# Reshaping a minibinder against a putative CoA-binding protein

Our starting design is an 89-residue minibinder, and its target is a putative CoA-binding protein from Sulfolobaceae.

Target sequence: MITEAVYKATLMSKFLNIGVHHDNMSEEEISYILKNLRRIATIGFSKDPDKPSHRVPKFLMDHGYTVYPVNPTTPEILGKRSFRSLSEIGDSIDVVQIFRPSREVPQIMDEVIKRRREKGDVKAVWLQEGIRDDVSAERARNEGLIVIQDRCMYKEYLRLFQV

Starting binder: MSEVDRILAEDPELDAEYDDDYDDEDYDTPEEARFRRRFYRRNGGGSAAARRRFRRARRQYWEPEFGPPDEDYLQSLRERLQRRRRQRQ

Co-folded model of the target and the binder:
Amino acid sequence: MITEAVYKATLMSKFLNIGVHHDNMSEEEISYILKNLRRIATIGFSKDPDKPSHRVPKFLMDHGYTVYPVNPTTPEILGKRSFRSLSEIGDSIDVVQIFRPSREVPQIMDEVIKRRREKGDVKAVWLQEGIRDDVSAERARNEGLIVIQDRCMYKEYLRLFQV
Amino acid sequence: MSEVDRILAEDPELDAEYDDDYDDEDYDTPEEARFRRRFYRRNGGGSAAARRRFRRARRQYWEPEFGPPDEDYLQSLRERLQRRRRQRQ
Repeated sequence: MITEAVYKATLMSKFLNIGVHHDNMSEEEISYILKNLRRIATIGFSKDPDKPSHRVPKFLMDHGYTVYPVNPTTPEILGKRSFRSLSEIGDSIDVVQIFRPSREVPQIMDEVIKRRREKGDVKAVWLQEGIRDDVSAERARNEGLIVIQDRCMYKEYLRLFQV
Repeated sequence: MSEVDRILAEDPELDAEYDDDYDDEDYDTPEEARFRRRFYRRNGGGSAAARRRFRRARRQYWEPEFGPPDEDYLQSLRERLQRRRRQRQ
């Protein structure tokens, strides 16, 4: 029993050193989010149907997720209320999806951490492709959040469910 | 050429509500912003026609990755086109 625990810890350390386990941890986190979490606040949801920042959250709406648009520039997207900020959403939120430039991520993450502390919701933050801020990601992970960076929820959904 | 492209070629005004710059540029992701900058650098801007050409090019650019245009959007354009045709008859 002690020998098995030492063996498993040794294998875990070995995979972390060669980067393979890091990829497996990301895969486990991605799978957990897509299979278990349903309520998504999309910060940067565009009303323009030709943009990925519209196409991705629209796909999620069509595939079993409840998506809350956060876009202060319009009152409505796809016949749903568009919220001015994350804090305005009264319903429980599982995932905050970010379609804003990396330079805005620190302020957005401040809002996410504040909401998590005050309301007890938000399990994950997902920064879409091309969006990364490692300092903010570390801050959120220290609060117990799962953080996915530089990945597309649409593409990961297709890969996970093999469509 | 997608059905959206064919409809808008017949009546470019059908999606005029998306010609508003208010949401478009300020709500770009980094990749969307890079594509916009490259397009206008090569093709020029500053007109409604230039914006419509940009939107068509952006639709075509993303189609390999995301598939054809959204069906709800396409249906909305079909309905607008049908209404516009009846008004002109």

The binder's fourth helix lies along the target, with Arg55, Arg58 and Arg59 facing the acidic target pair Asp48 and Asp50, and Trp62 and Phe66 resting on target Pro52. An acidic binder loop meets target Lys51 and sets Tyr27 among target Gly44, Asn71, Pro72, Thr73 and Arg100. From other helices, binder Tyr18 and Tyr73 touch target Pro49.

Every structure and every shift in binding described here is computed, and none has been checked by measurement. Each candidate is built from, and compared with, the best design so far: the incumbent.

## Arginine 55 to tyrosine, arginine 59 to isoleucine

Do these changes make the binder stickier to the target?

Result: No, it is predicted to be about equally sticky, so the incumbent stays.

Binder Arg55 forms salt bridges with target Asp48 and Asp50, whereas tyrosine only grazes Asp50. Ile59 still packs against target Asp50 but cannot pair with its charge. These salt bridges seem dispensable here, perhaps because binder Arg58 remains and now also leans on target Asp50.

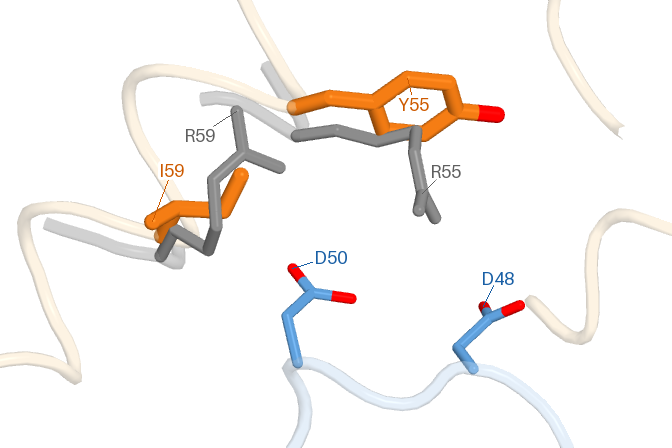
Arginine 55 to tyrosine and arginine 59 to isoleucine beside target Asp48 and Asp50, with old side chains gray, new ones orange and target residues blue. These views use one predicted model apiece and draw its polar contacts as dashes; the description keeps to bonds found in a majority of the models.

## Arginine 58 to histidine, phenylalanine 66 to serine

What happens to binding if we go with this pair?

Result: Predicted binding gets much weaker, and we keep the incumbent.

Binder Arg58 normally pairs with target Asp48, while Phe66 covers target Pro52, Arg55, Val56 and Tyr154. Histidine is shorter than arginine and mostly neutral, and serine offers little nonpolar surface. Either loss could matter, but the candidate has no reliable pose to inspect.

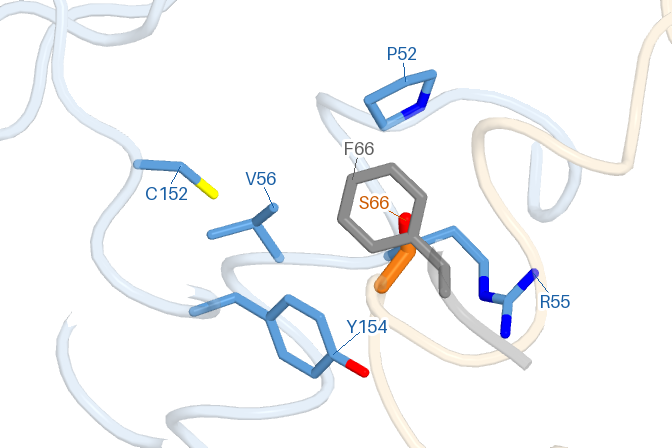
Phenylalanine 66 to serine, laid onto the incumbent's pose, with target Pro52, Arg55, Val56, Cys152 and Tyr154.

## Aspartate 26 to glutamate, proline 30 to tyrosine

Would these count as affinity-maturing changes?

Result: No, predicted affinity stays flat, and neither is kept.

Binder Glu26 preserves the backbone hydrogen bond to target Arg100, as one might expect of a bond that needs no particular side chain. Binder Pro30 sits against target Gly130 and Ile131, but its replacement finds no lasting partner. That contact appears to contribute little.

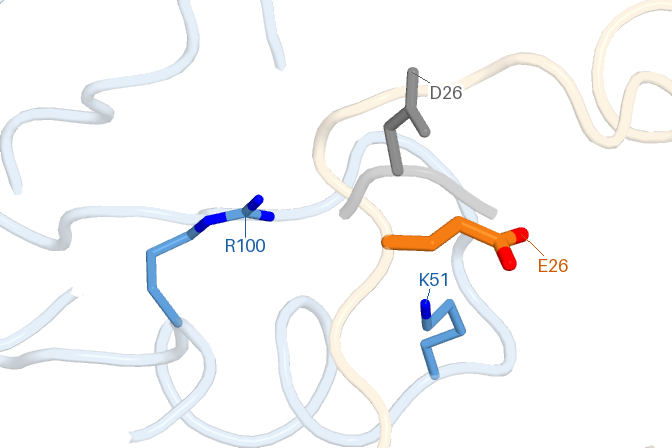
Aspartate 26 to glutamate, with target Lys51 and Arg100.

## Tyrosine 18 to threonine, arginine 55 to lysine

Does this combination make the binder stickier?

Result: No, it is predicted to be far less sticky and is dropped.

No dependable pose emerges. Threonine removes the ring that binder Tyr18 lays on target Pro49, while lysine retains the charge facing target Asp48 and Asp50. Since position 55 has already tolerated tyrosine, the missing ring is the likelier cause, though neither change is tested alone.

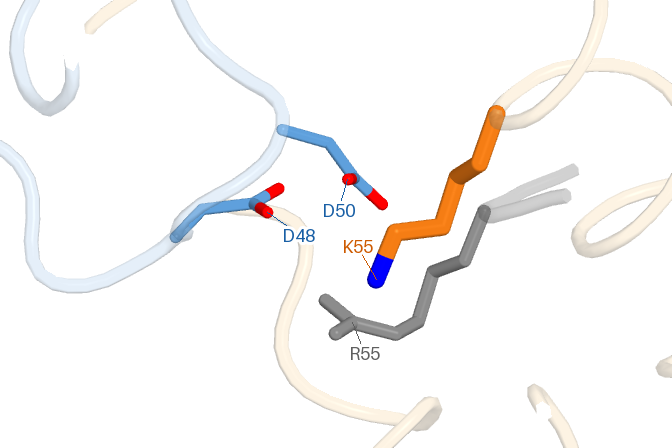
Arginine 55 to lysine, with target Asp48 and Asp50.

## Phenylalanine 66 to isoleucine, tyrosine 73 to arginine

What happens to binding with these two changes?

Result: It is predicted to weaken sharply, so the incumbent holds.

Two binder rings disappear, one from the patch around target Pro52 and Val56, the other from target Pro49, and the binder's placement becomes uncertain. Flat aromatic faces pack well against proline, and branched isoleucine or charged arginine may be poor substitutes.

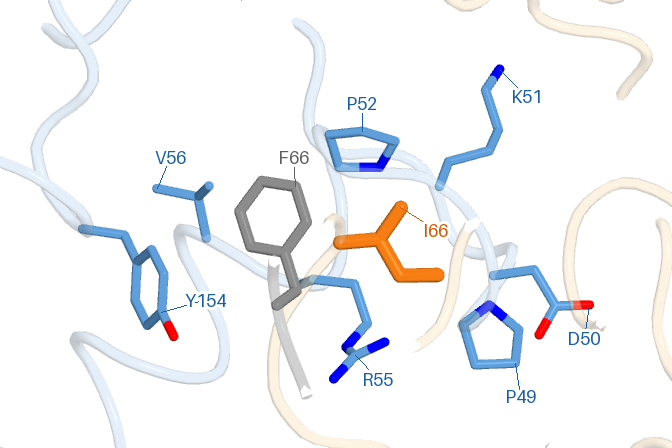
Phenylalanine 66 to isoleucine, laid onto the incumbent's pose, with target Pro49 through Pro52, Arg55, Val56 and Tyr154.

## Tyrosine 18 to phenylalanine, phenylalanine 66 to tyrosine

Would this exchange be considered affinity-maturing?

Result: Yes, it matures predicted affinity, and the candidate becomes the incumbent.

Binder Phe18 extends its packing from target Pro49 to Lys47 and Asp48. Binder Tyr66 keeps target Pro52, Val56 and Tyr154, trades packing on Arg55 for Cys152 and Lys155, and adds a hydrogen bond to Glu129. A ring with a polar tip plausibly suits a nonpolar patch with a charged rim. The gain belongs to the pair, and comes despite several lost contacts with target Lys51.

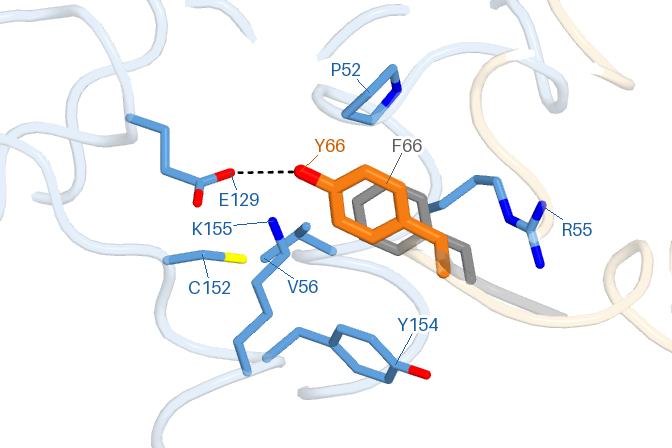
Phenylalanine 66 to tyrosine, with target Pro52, Arg55, Val56, Glu129, Cys152, Tyr154 and Lys155.

## Aspartate 28 to glycine, tyrosine 66 to isoleucine

Is the binder stickier with these changes?

Result: No, it is modelled as much less sticky, and both are discarded.

Binder Gly28 gives up the salt bridge to target Lys51. Binder Ile66 packs only on target Pro52 and Arg55, losing Val56, Cys152, Tyr154, Lys155 and the bond to Glu129. Isoleucine seems unable to span the patch, although glycine may also loosen the binder's loop.

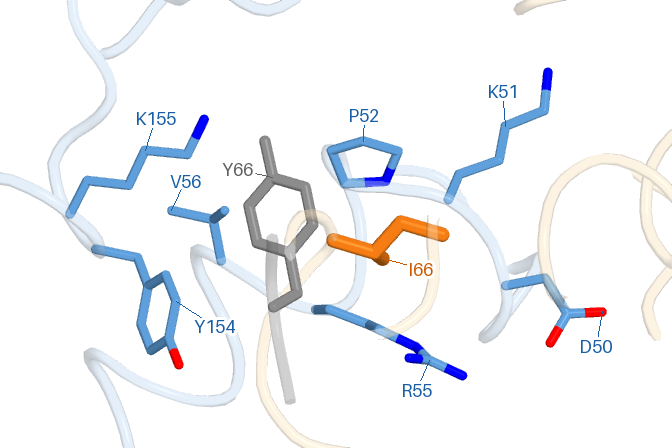
Tyrosine 66 to isoleucine, with target Asp50, Lys51, Pro52, Arg55, Val56, Tyr154 and Lys155.

## Aspartate 23 to tyrosine, aspartate 28 to serine

What happens to binding if we replace both aspartates?

Result: Computed binding gets far weaker, leaving the incumbent in place.

Binder Asp23 only brushes target Ser46 and Asp48, while Asp28 pairs with target Lys51. The changes strip negative charge from the loop and add bulk, either of which might unsettle it. With no trustworthy pose, the cause stays open.

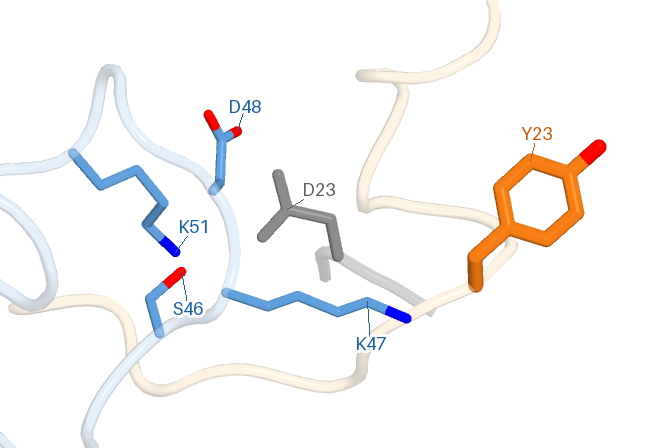
Aspartate 23 to tyrosine, laid onto the incumbent's pose, with target Ser46, Lys47, Asp48 and Lys51.

## Aspartate 28 to valine, proline 30 to glutamate

Would these changes mature affinity?

Result: No, predicted affinity is roughly level, and the incumbent stays.

Binder Val28 loses the salt bridge to target Lys51 and just skims Gly130, while Glu30 makes no stable contact. The pose shifts: binder Tyr27 leaves target Gly44 and Asn71, and binder Asp21 forms hydrogen bonds to target Asn71 and the Lys47 backbone. These may compensate, so losing the salt bridge cannot by itself explain the earlier drops.

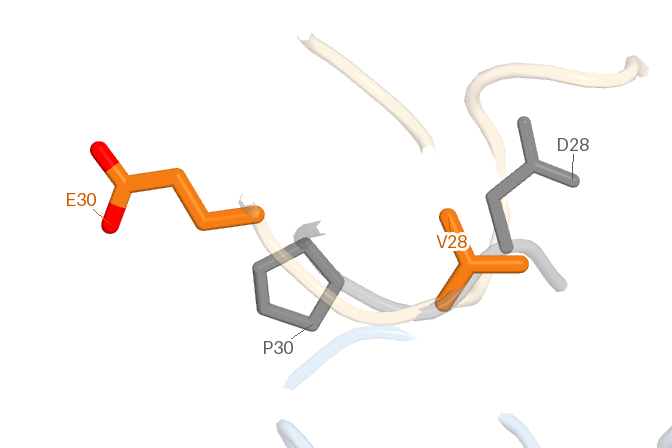
Aspartate 28 to valine and proline 30 to glutamate, with the old binder laid onto the new pose and no target residue near enough to draw.

## Proline 30 to isoleucine, glycine 67 to tryptophan

Does this pair make the binder stickier?

Result: No, it is expected to be far less sticky and is set aside.

Binder Pro30 only grazes the target and has tolerated other replacements. Binder Gly67, just past the fourth helix, makes a backbone hydrogen bond to target Arg55. Glycine permits turns that bulky residues resist, making tryptophan the stronger suspect, but there is no firm pose to confirm it.

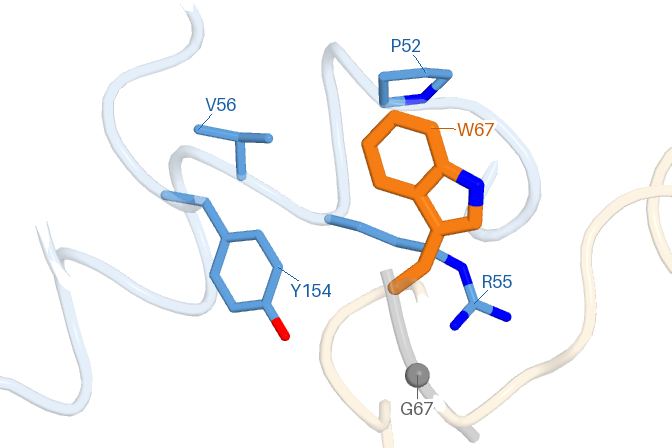
Glycine 67 to tryptophan, with target Pro52, Arg55, Val56 and Tyr154.

## Arginine 58 to histidine, tyrosine 73 to phenylalanine

What happens to binding if we make these swaps?

Result: Predicted binding falls steeply, so neither is kept.

Binder Phe73 still packs on target Pro49. His58 still touches target Lys51 but loses the salt bridge to Asp48, and binder Arg55 also loses its bridges to target Asp48 and Asp50. This suggests the acidic pair needs some positive partners, though the missing Tyr73 hydroxyl could contribute too.

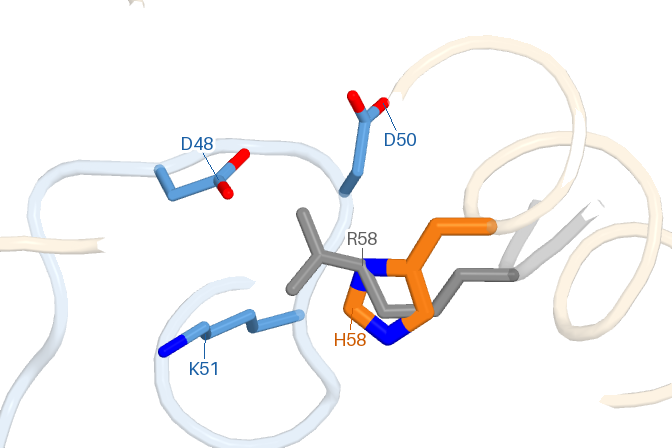
Arginine 58 to histidine, with target Asp48, Asp50 and Lys51.

## Tyrosine 27 to phenylalanine, glutamate 32 to leucine

Would we call these affinity-maturing changes?

Result: No, they badly erode predicted affinity, and the incumbent remains.

In the incumbent, binder Tyr27 nestles among target Gly44, Asn71, Thr73 and Arg100 and hydrogen bonds to Asn71 and Ser53, while binder Glu32 lies on target Pro52. Both changes remove polar groups from a fairly polar neighborhood. That may be why no convincing pose forms.

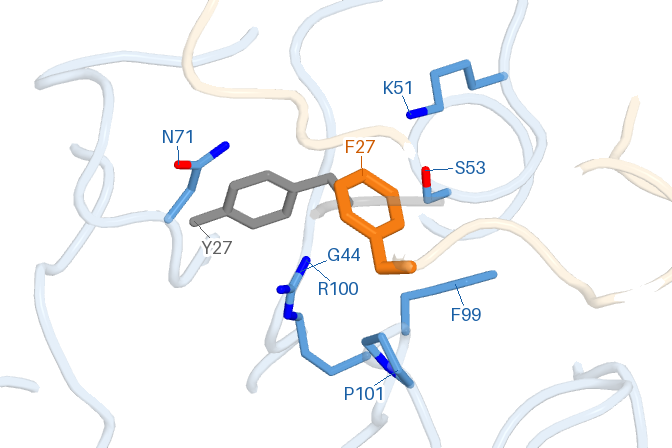
Tyrosine 27 to phenylalanine, laid onto the incumbent's pose, with target Gly44, Lys51, Ser53, Asn71, Phe99, Arg100 and Pro101.

## Tyrosine 66 to leucine, tyrosine 73 to valine

Do these replacements make the binder stickier?

Result: No, it is predicted to be much less sticky, and we drop them.

Smaller aliphatic side chains replace the binder rings on target Pro52 and Pro49, and the pose becomes unreliable. Every nonaromatic residue tried at position 66 has fared badly, always with a second change, which suggests that greasiness alone is not enough.

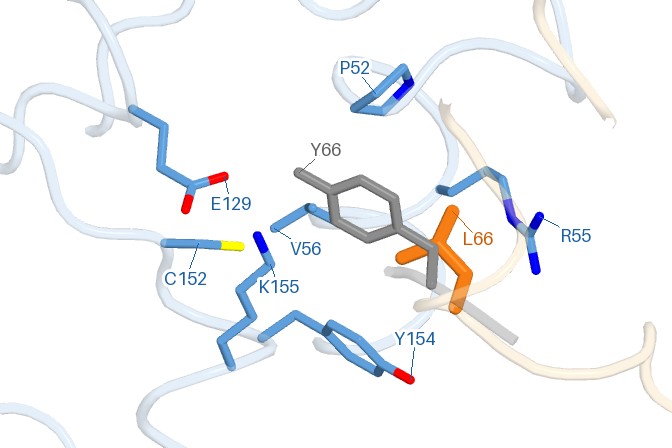
Tyrosine 66 to leucine, laid onto the incumbent's pose, with target Pro52, Arg55, Val56, Glu129, Cys152, Tyr154 and Lys155.

## Alanine 9 to glutamate, glutamate 10 to glutamine

What happens to binding if we go with these changes?

Result: Predicted binding improves, and this is the new incumbent.

Both positions lie in the binder's first helix, with no sustained target contact before or after. Elsewhere, binder Tyr22 takes over from Phe18 on target Pro49, and binder Asp24 gains a hydrogen bond to target Ser46. Binder Tyr27 loses its bond to target Asn71, and binder Arg55 its bridge to target Asp48. The contacts do not explain how such remote changes help.

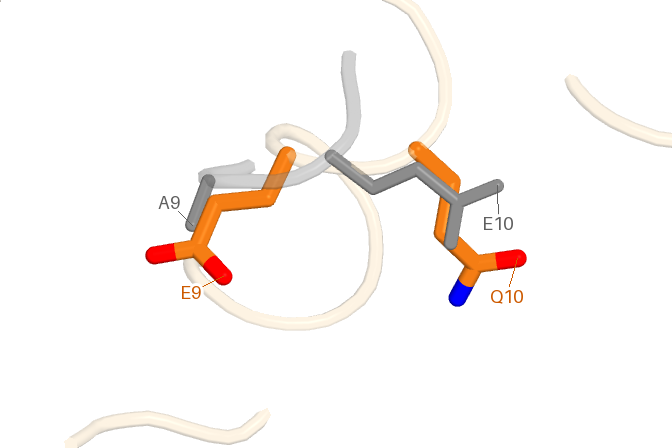
Alanine 9 to glutamate and glutamate 10 to glutamine, with no target residue near enough to draw.

## Aspartate 28 to leucine, aspartate 72 to asparagine

Would this pair be considered affinity-maturing?

Result: No, predicted affinity erodes severely, so the incumbent stands.

Binder Asp28 pairs with target Lys51, and binder Asp72 with target Lys58. Neutral replacements can form neither salt bridge, and no clear pose remains. Position 28 has tolerated valine, so the cost may lie with position 72 or with the combination.

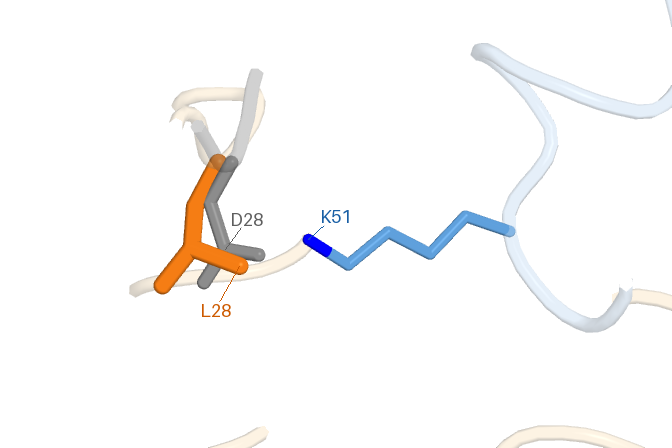
Aspartate 28 to leucine, laid onto the incumbent's pose, with target Lys51.

## The best design

The best design carries alanine 9 to glutamate, glutamate 10 to glutamine, tyrosine 18 to phenylalanine and phenylalanine 66 to tyrosine. It is predicted to bind far better than the start, with a confidently modelled interface.

Final binder: MSEVDRILEQDPELDAEFDDDYDDEDYDTPEEARFRRRFYRRNGGGSAAARRRFRRARRQYWEPEYGPPDEDYLQSLRERLQRRRRQRQ

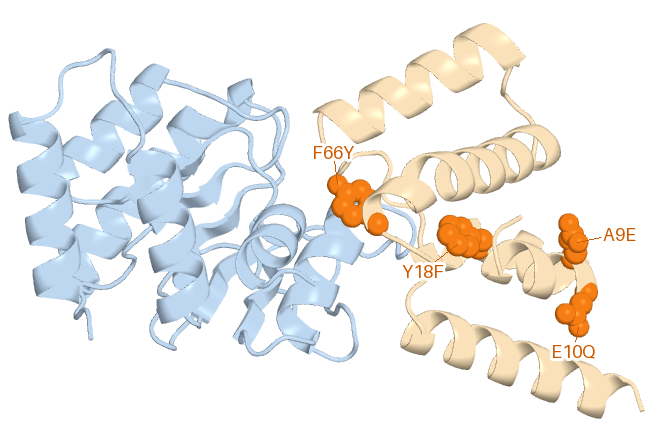
The whole final complex, with the target pale blue, the binder pale orange and side chains that differ from the start as orange spheres.

## What this target wants

The predictions favor aromatic rings on and around the target's prolines. The clearest case is binder position 66, where tyrosine spans target Pro52, Val56, Tyr154 and Lys155. Its hydrogen bond to target Glu129 is absent from the final model, so the ring looks like the steadier feature. Binder Trp62 shares target Pro52, while Phe18, Tyr22 and Tyr73 cover target Asp48 and Pro49.

The favored designs also keep binder Tyr27 beside target Asn71 and Arg100, a polar Glu32 near target Ser53, and Gly67 against target Arg55. They match charges too, with binder Arg58 facing target Asp48, and binder aspartates facing target Lys51 and Lys58. Binder positions 26, 30, 55 and 59 look more forgiving.

The predictions argue against nonaromatic residues at binder positions 18, 66 and 73, bulk at 67, histidine at 58, and removing several acidic residues together. Because all changes come in pairs, each of these preferences remains an inference.